The binder covered a mixed surface on the mitochondrial serine/threonine-protein phosphatase PGAM5: a strand available for backbone pairing, hydrophobic side chains on the neighbouring helices, and several arginines. The binder itself was a 63-residue minibinder.

Target sequence: MKNDNRSPEFLLNAKKYDKASDAEKKKMDEEVKATATRHIILIRHGQYVMDSEKKNLTPLGREQAALVGKRLADSGLKFDGLVMSTMARATETAEIILERMPELKRISCSLLEEGPPYPPVPAVDHWKPPHSEFFSESARIESAFRRHIHRAPPSQKEDSHEIIVCHANVIRYFVCRYVPTSWLIC

Starting design: MKASVEKLSPNTYIITIYIPNPEEPIPPPRIVSPPADDEDEDEDDKLLDKLLEYLLEQAEKEQ

Predicted complex (target, then binder):
Amino acid sequence: MKNDNRSPEFLLNAKKYDKASDAEKKKMDEEVKATATRHIILIRHGQYVMDSEKKNLTPLGREQAALVGKRLADSGLKFDGLVMSTMARATETAEIILERMPELKRISCSLLEEGPPYPPVPAVDHWKPPHSEFFSESARIESAFRRHIHRAPPSQKEDSHEIIVCHANVIRYFVCRYVPTSWLIC
Amino acid sequence: MKASVEKLSPNTYIITIYIPNPEEPIPPPRIVSPPADDEDEDEDDKLLDKLLEYLLEQAEKEQ
């Protein structure tokens, strides 16, 4: 099976593909080919009150979100949607950005919540979570990656610009998972 | 390059990932880094900032 970054809706046709003749497979492959570019715009939430129950944005965090919102609104780009992490600091950041684009479709996604994607290297003496927690969190963040970072479906004929508001570790995971970089940086 | 970074102010960036046609395989998971916890959330932000500054530096070298 090919390891590619196809749209999830086309992976659901695997059973039909397995039964198809070679000629039918070639036709099906051409039908699922992406023709549009997706631009995924990743935004880290603004500075927040770490030592609090609600962990809302600081005044500076709200200014940072507003700066991003202004820059995006002034870009001349037509945005196709915004997805936000369900955590308060990310939702609040997204809401500030959306004040400049009130018609933009918005979706919350809990897969985008912050978390530790990797076990520590080197190991730390105060390792508190069990190894199973790192496995479940890395699987969740990988699921977020696969849900959001994939080729356009063949039905998408025009390039898109899509905003994701989330967190430092999730963004680092997405960038390093998708973009070739020196592994020492990630 | 499949990504670009724009720095708006200290600690404020816009990162764009380009998912183009033609097809490219998903690269295998790479790079193990220390996990974040609540006490180290400032470190998580520093790790991302370091990555983003690296990407900005690489873009300048290509000019």

All structures and outcomes described here were predicted by computation, and none was measured. Residues belong to the binder unless marked as the target's.

## Mutant 1

Given p.Leu8Thr + p.Val32Ile, the model expected greatly diminished binding relative to the starting design. Leu8, in the first strand, had rested against target Leu67, Val68 and Arg71, and loop residue Val32 against target Val121. The mutant could not be placed reliably. A smaller, polar threonine may have suited the first patch poorly, although the mutations were not tested separately.

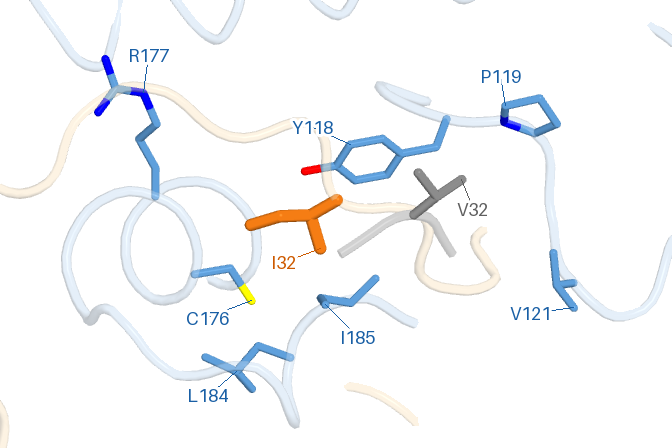
The site of p.Val32Ile near target Tyr118 and Val121, with the old side chain gray, the new one orange and target residues blue. Only one of the repeated predictions is pictured each time, with dashes for its possible hydrogen bonds; only those that persist from model to model count as bonds in the text.

## Mutant 2

For p.Leu8Tyr + p.Thr16Ala + p.Asn21Val + p.Tyr54Ile, the predicted verdict was a severely impaired binder. Loop residue Asn21 had hydrogen-bonded to the backbone of target Ala34, helix residue Tyr54 had leaned on target Ile185, and Thr16 had made little contact. No dependable structure emerged, but tyrosine may have been too bulky for the site of Leu8.

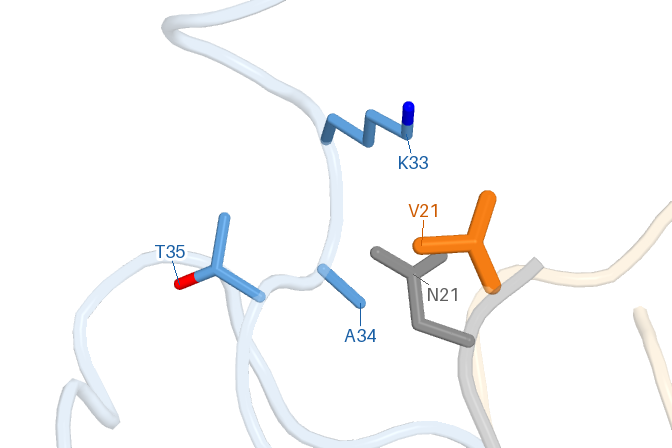
The site of p.Asn21Val beside target Lys33, Ala34 and Thr35.

## Mutant 3

The p.Leu8Phe + p.Val32Tyr + p.Asp44Glu + p.Leu51Phe mutant was predicted to bind far worse. In the helix, Asp44 had hydrogen-bonded to target Asn169, while Leu51 had nestled among target Arg172, Val175, Cys176 and Ile185. Every replacement was larger, so crowding was plausible, though the complex was too uncertain to show it.

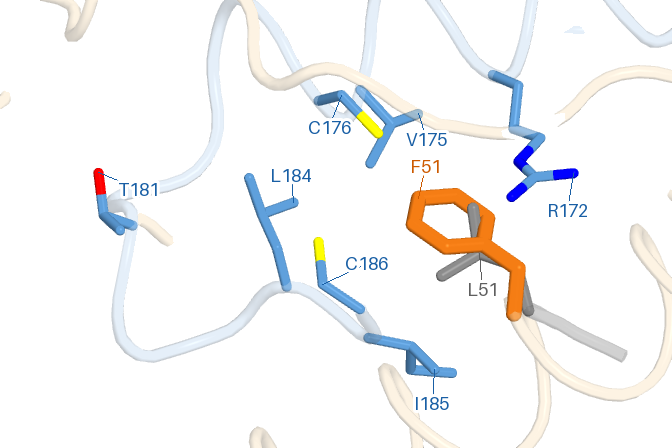
The site of p.Leu51Phe among target Arg172, Val175, Cys176 and Ile185.

## Mutant 4

When p.Ile19Gln + p.Pro22Tyr + p.Glu24Tyr + p.Arg30Trp was introduced, predicted binding declined steeply. Ile19, in the second strand, had contacted target Ile40, Ile149, His150, Arg151 and Tyr178. Loop residues Glu24 and Arg30 had supplied hydrogen bonds. The mutant's position was unresolved; polar glutamine in a largely hydrophobic site was one possible cause.

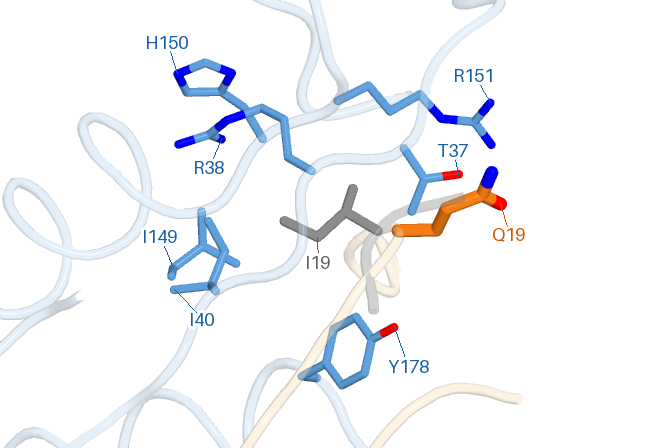
The site of p.Ile19Gln near target Ile40, Ile149 and Tyr178.

## Mutant 5

With p.Ile14Tyr + p.Leu51Arg, the modelled binder appeared to bind much less tightly. Ile14, in the second strand, had fitted against target Ile43, Val68, Arg71 and Leu72. Extra bulk there, or a charge replacing Leu51, could have disrupted hydrophobic packing, but no trustworthy arrangement was found.

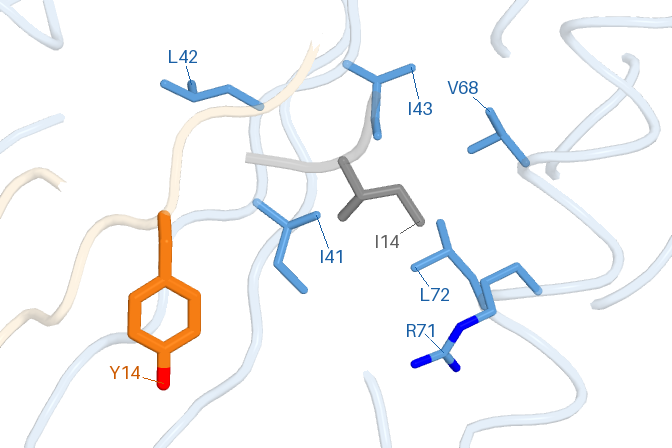
The p.Ile14Tyr variant laid onto the earlier design's pose, near target Ile43, Val68 and Leu72.

## Mutant 6

Given p.Glu23Asp + p.Glu41Ser, the model expected essentially unaltered binding. Loop residue Asp23 gained a salt bridge to target Arg151. Helix position 41 lost its hydrogen bond to target Tyr48, but Asp40 engaged that tyrosine and target Arg89, perhaps compensating. Neither mutation was retained at this stage.

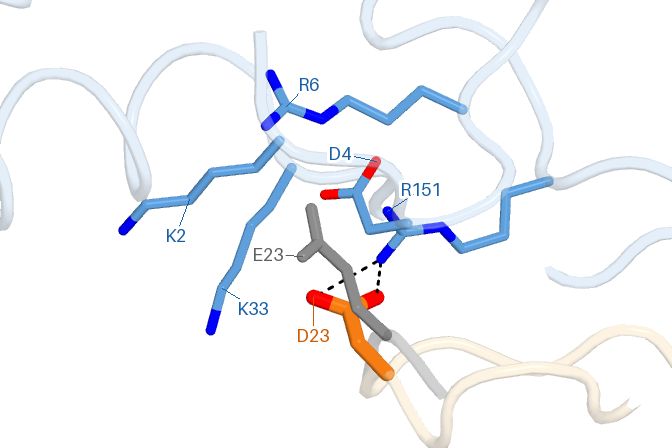
The site of p.Glu23Asp near target Lys33 and Arg151.

## Mutant 7

The computed verdict on p.Ile15Asp + p.Pro25Ala + p.Ile31Thr + p.Asp49Gln was a greatly impaired binder. Strand residue Ile15 had paired with and packed against target Leu42, and helix residue Asp49 had formed a salt bridge with target Arg44. The two loop positions had only grazed the target. Without a reliable structure, burial of one charge and removal of another remained possible explanations.

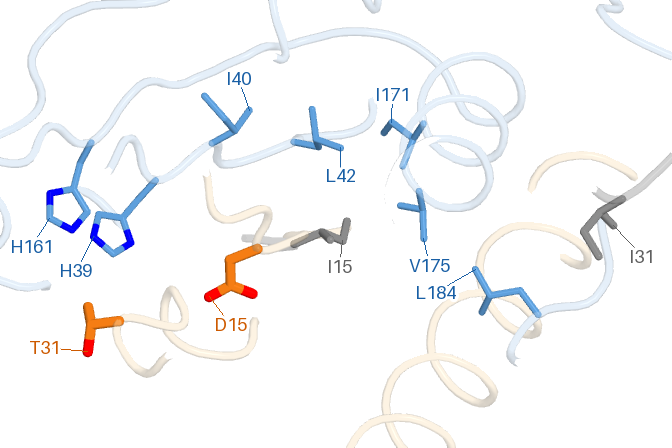
The sites of p.Ile15Asp + p.Ile31Thr, with target Ile40, Leu42 and Leu184.

## Mutant 8

The p.Asn11Arg + p.Asn21Trp + p.Val32Gly + p.Asp44Thr mutant was predicted to bind about as well as the best design so far. Arg11 kept a backbone hydrogen bond to target Arg44. Positions 21 and 44 lost their hydrogen bonds, while the backbones of Gly32 and Ile26 gained bonds to target Arg172 and Arg177, respectively. Thr44 also removed a negative charge near target Glu114. These effects may have cancelled, and the mutations were not kept.

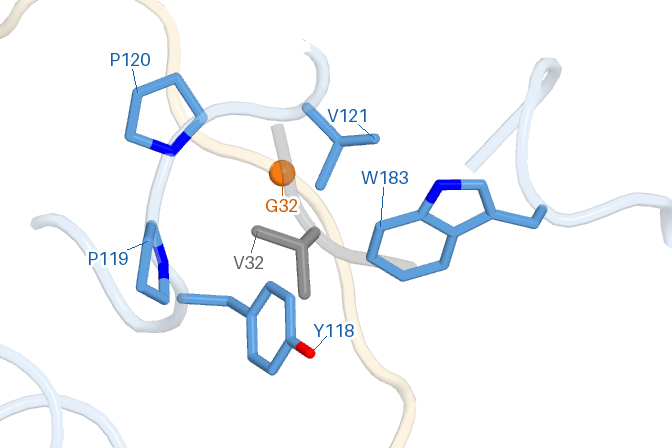
The site of p.Val32Gly near target Pro120 and Val121, with the old binder laid onto the new pose.

## Mutant 9

On introduction of p.Ala3Met + p.Ile14Pro + p.Leu51Val + p.Leu55Ala, computed binding fell sharply. The binder shifted, Pro14 lost most of the isoleucine's packing, and Val51 held only target Arg172. Proline lacks a backbone amide hydrogen and may also have distorted the second strand.

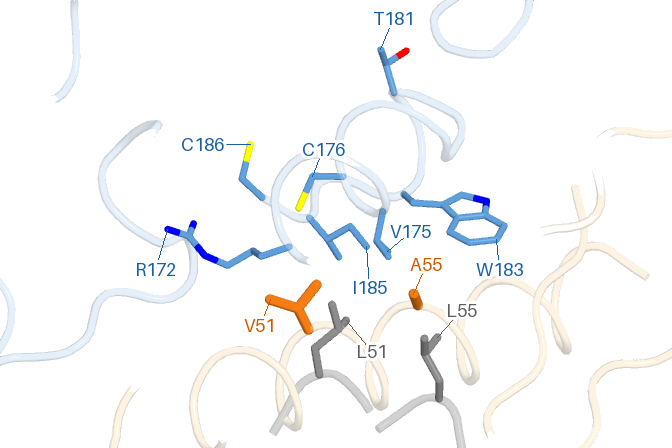
The sites of p.Leu51Val + p.Leu55Ala near target Arg172, Val175 and Trp183.

## Mutant 10

With p.Ile17Val + p.Ile19Leu + p.Glu24Lys + p.Glu41Asp, the binder appeared in the model to bind less tightly. Strand pairing survived a shift in position, but the shorter Val17 no longer packed against target Leu42 or Val175. Leu19 retained most neighbours, whereas positions 24 and 41 lost hydrogen bonds to target Arg151 and Tyr48. No single loss could be blamed.

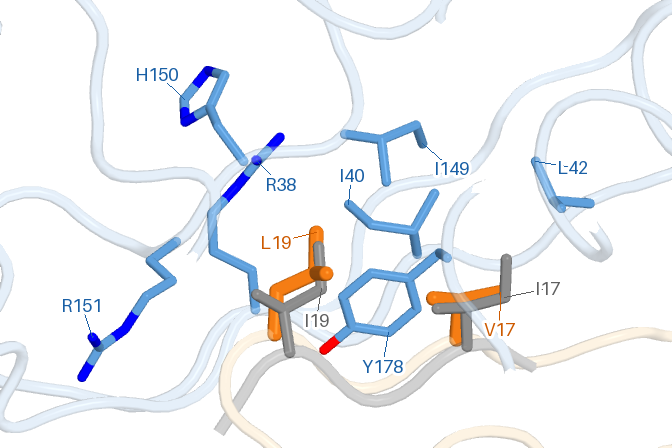
The sites of p.Ile17Val + p.Ile19Leu near target Leu42, Ile149 and Tyr178.

## Mutant 11

Given p.Ile17Leu + p.Glu23Asp + p.Ile31Pro + p.Pro34Ile, the model expected improved binding. Leu17 preserved backbone pairing with target Ile40 and contact with target Leu42 and Tyr178, while exchanging target Val175 for Ile149. The three loop replacements only brushed the target, although Arg30 gained a hydrogen bond to the backbone of target Cys176. Altered packing or loop shape could have helped. All four mutations were carried forward, replacing the starting design as the best design so far.

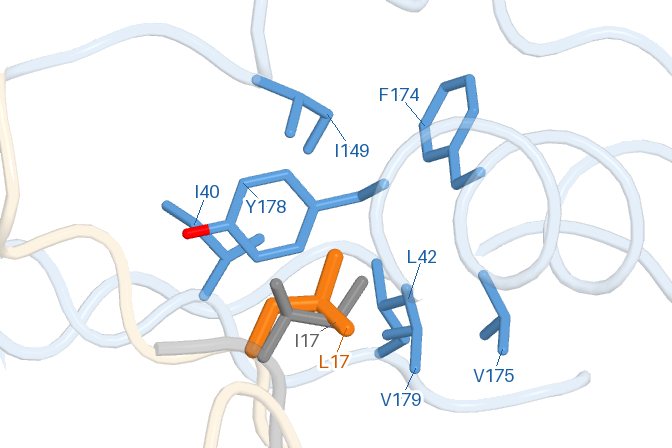
The site of p.Ile17Leu among target Leu42, Ile149 and Tyr178.

## Mutant 12

For p.Glu6Gln + p.Leu17His, the predicted verdict was a badly impaired binder. Glu6, in the first strand, had formed a salt bridge with target Arg71, which neutral glutamine could not reproduce. Histidine probably suited the hydrophobic surroundings of Leu17 poorly, though the model offered no credible complex to check.

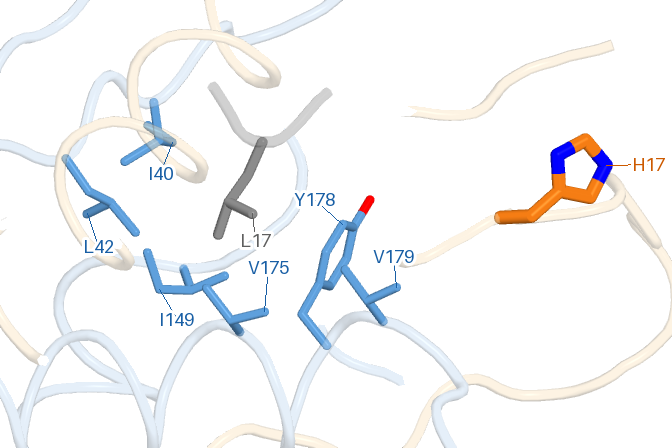
The p.Leu17His variant laid onto the earlier design's pose, near target Leu42, Ile149 and Tyr178.

## Mutant 13

The p.Leu17Val + p.Asp23Glu + p.Ile34Pro + p.Leu47Ala mutant was expected to bind about the same. Val17 lost contact with target Leu42 and Ile149, but the restored Pro34 lay against target Tyr118, Pro119 and Pro120, possibly offsetting this. In the helix, Ala47 still reached target Arg172. Leu17 was thus dispensable in this combination, which was not adopted.

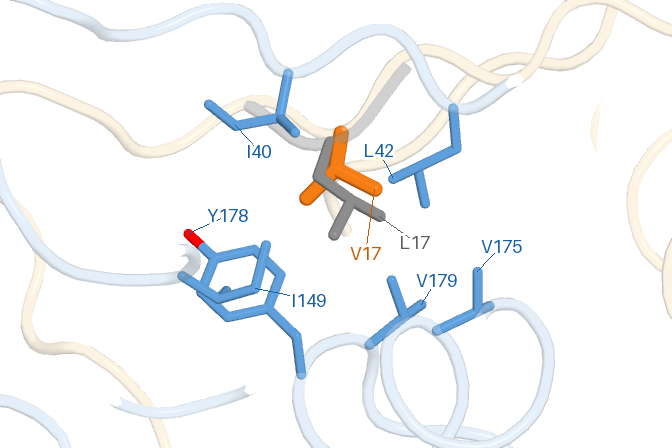
The site of p.Leu17Val near target Ile40, Leu42 and Tyr178.

## Mutant 14

When p.Tyr18Leu + p.Ala36Glu entered the best design so far, predicted binding held steady. Strand residue Leu18 still touched target His39, added target Thr37, and kept the backbone hydrogen bond to target Tyr178, suggesting that the ring was unnecessary. Loop position 36 lost contact with target Pro116. Neither mutation was kept.

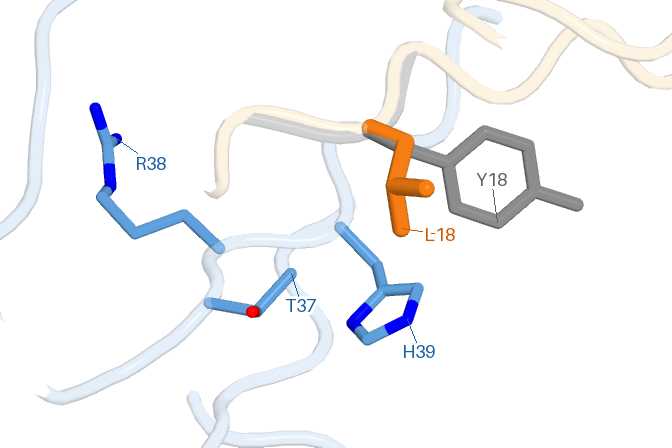
The site of p.Tyr18Leu beside target Thr37, Arg38 and His39.

## Mutant 15

With p.Asp38Ser + p.Glu43Arg, the modelled binder appeared to bind more tightly. Loop position 38 made no lasting contact before or after, and helix residue Arg43 merely skimmed target Pro122, so the contacts did not explain the gain. Reduced repulsion within this very acidic stretch of the binder was one possibility. Both mutations were retained.

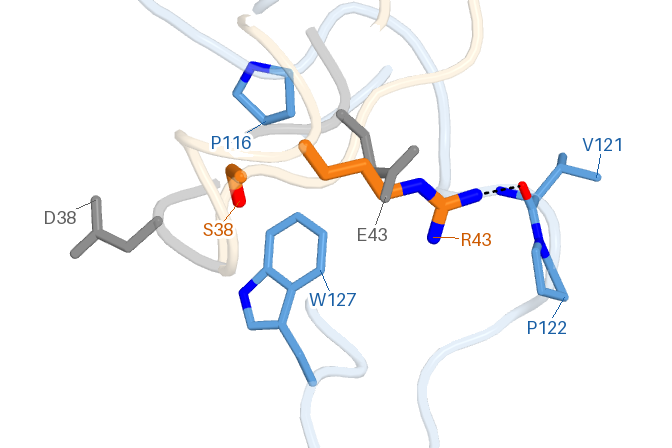
The sites of p.Asp38Ser + p.Glu43Arg, with target Pro116 and Pro122 and the old binder laid onto the new pose.

## The final design and its interface

Mutant 15 was the best design overall and was predicted to bind better than the start. It carried p.Ile17Leu + p.Glu23Asp + p.Ile31Pro + p.Pro34Ile + p.Asp38Ser + p.Glu43Arg.

Final design: MKASVEKLSPNTYIITLYIPNPDEPIPPPRPVSIPADSEDEDRDDKLLDKLLEYLLEQAEKEQ

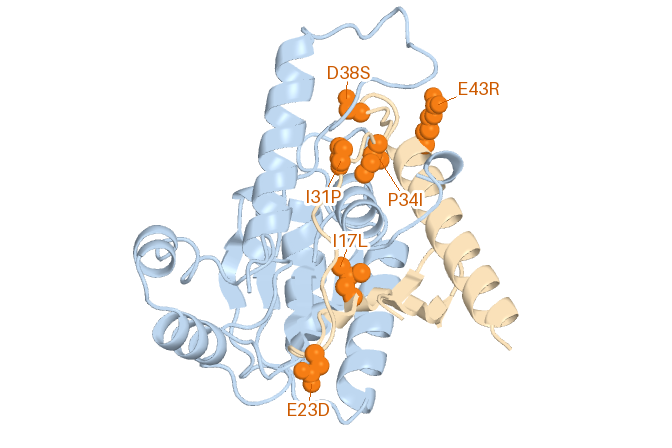
The final complex, with the target pale blue, the binder pale orange and side chains differing from the start as orange spheres.

The predictions favored a binder strand paired with target Arg38, Ile40 and Leu42, supported by aliphatic side chains: leucine at 8, isoleucine at 14, 15 and 19, and leucine or a similar residue at 17. Leu48 and Leu51 anchored the helix around target Arg172, while Glu6 met target Arg71, and Asp45 and Asp49 met target Arg44. Position 18 and several peripheral sites tolerated change, and less negative charge at 38 and 43 was favored.

Because mutations always came in groups, individual preferences remained inferences. On that basis, the predictions favored avoiding polar or charged residues at 8, 15, 17, 19 and 51, aromatic rings at 8, 14 and 51, and proline at 14.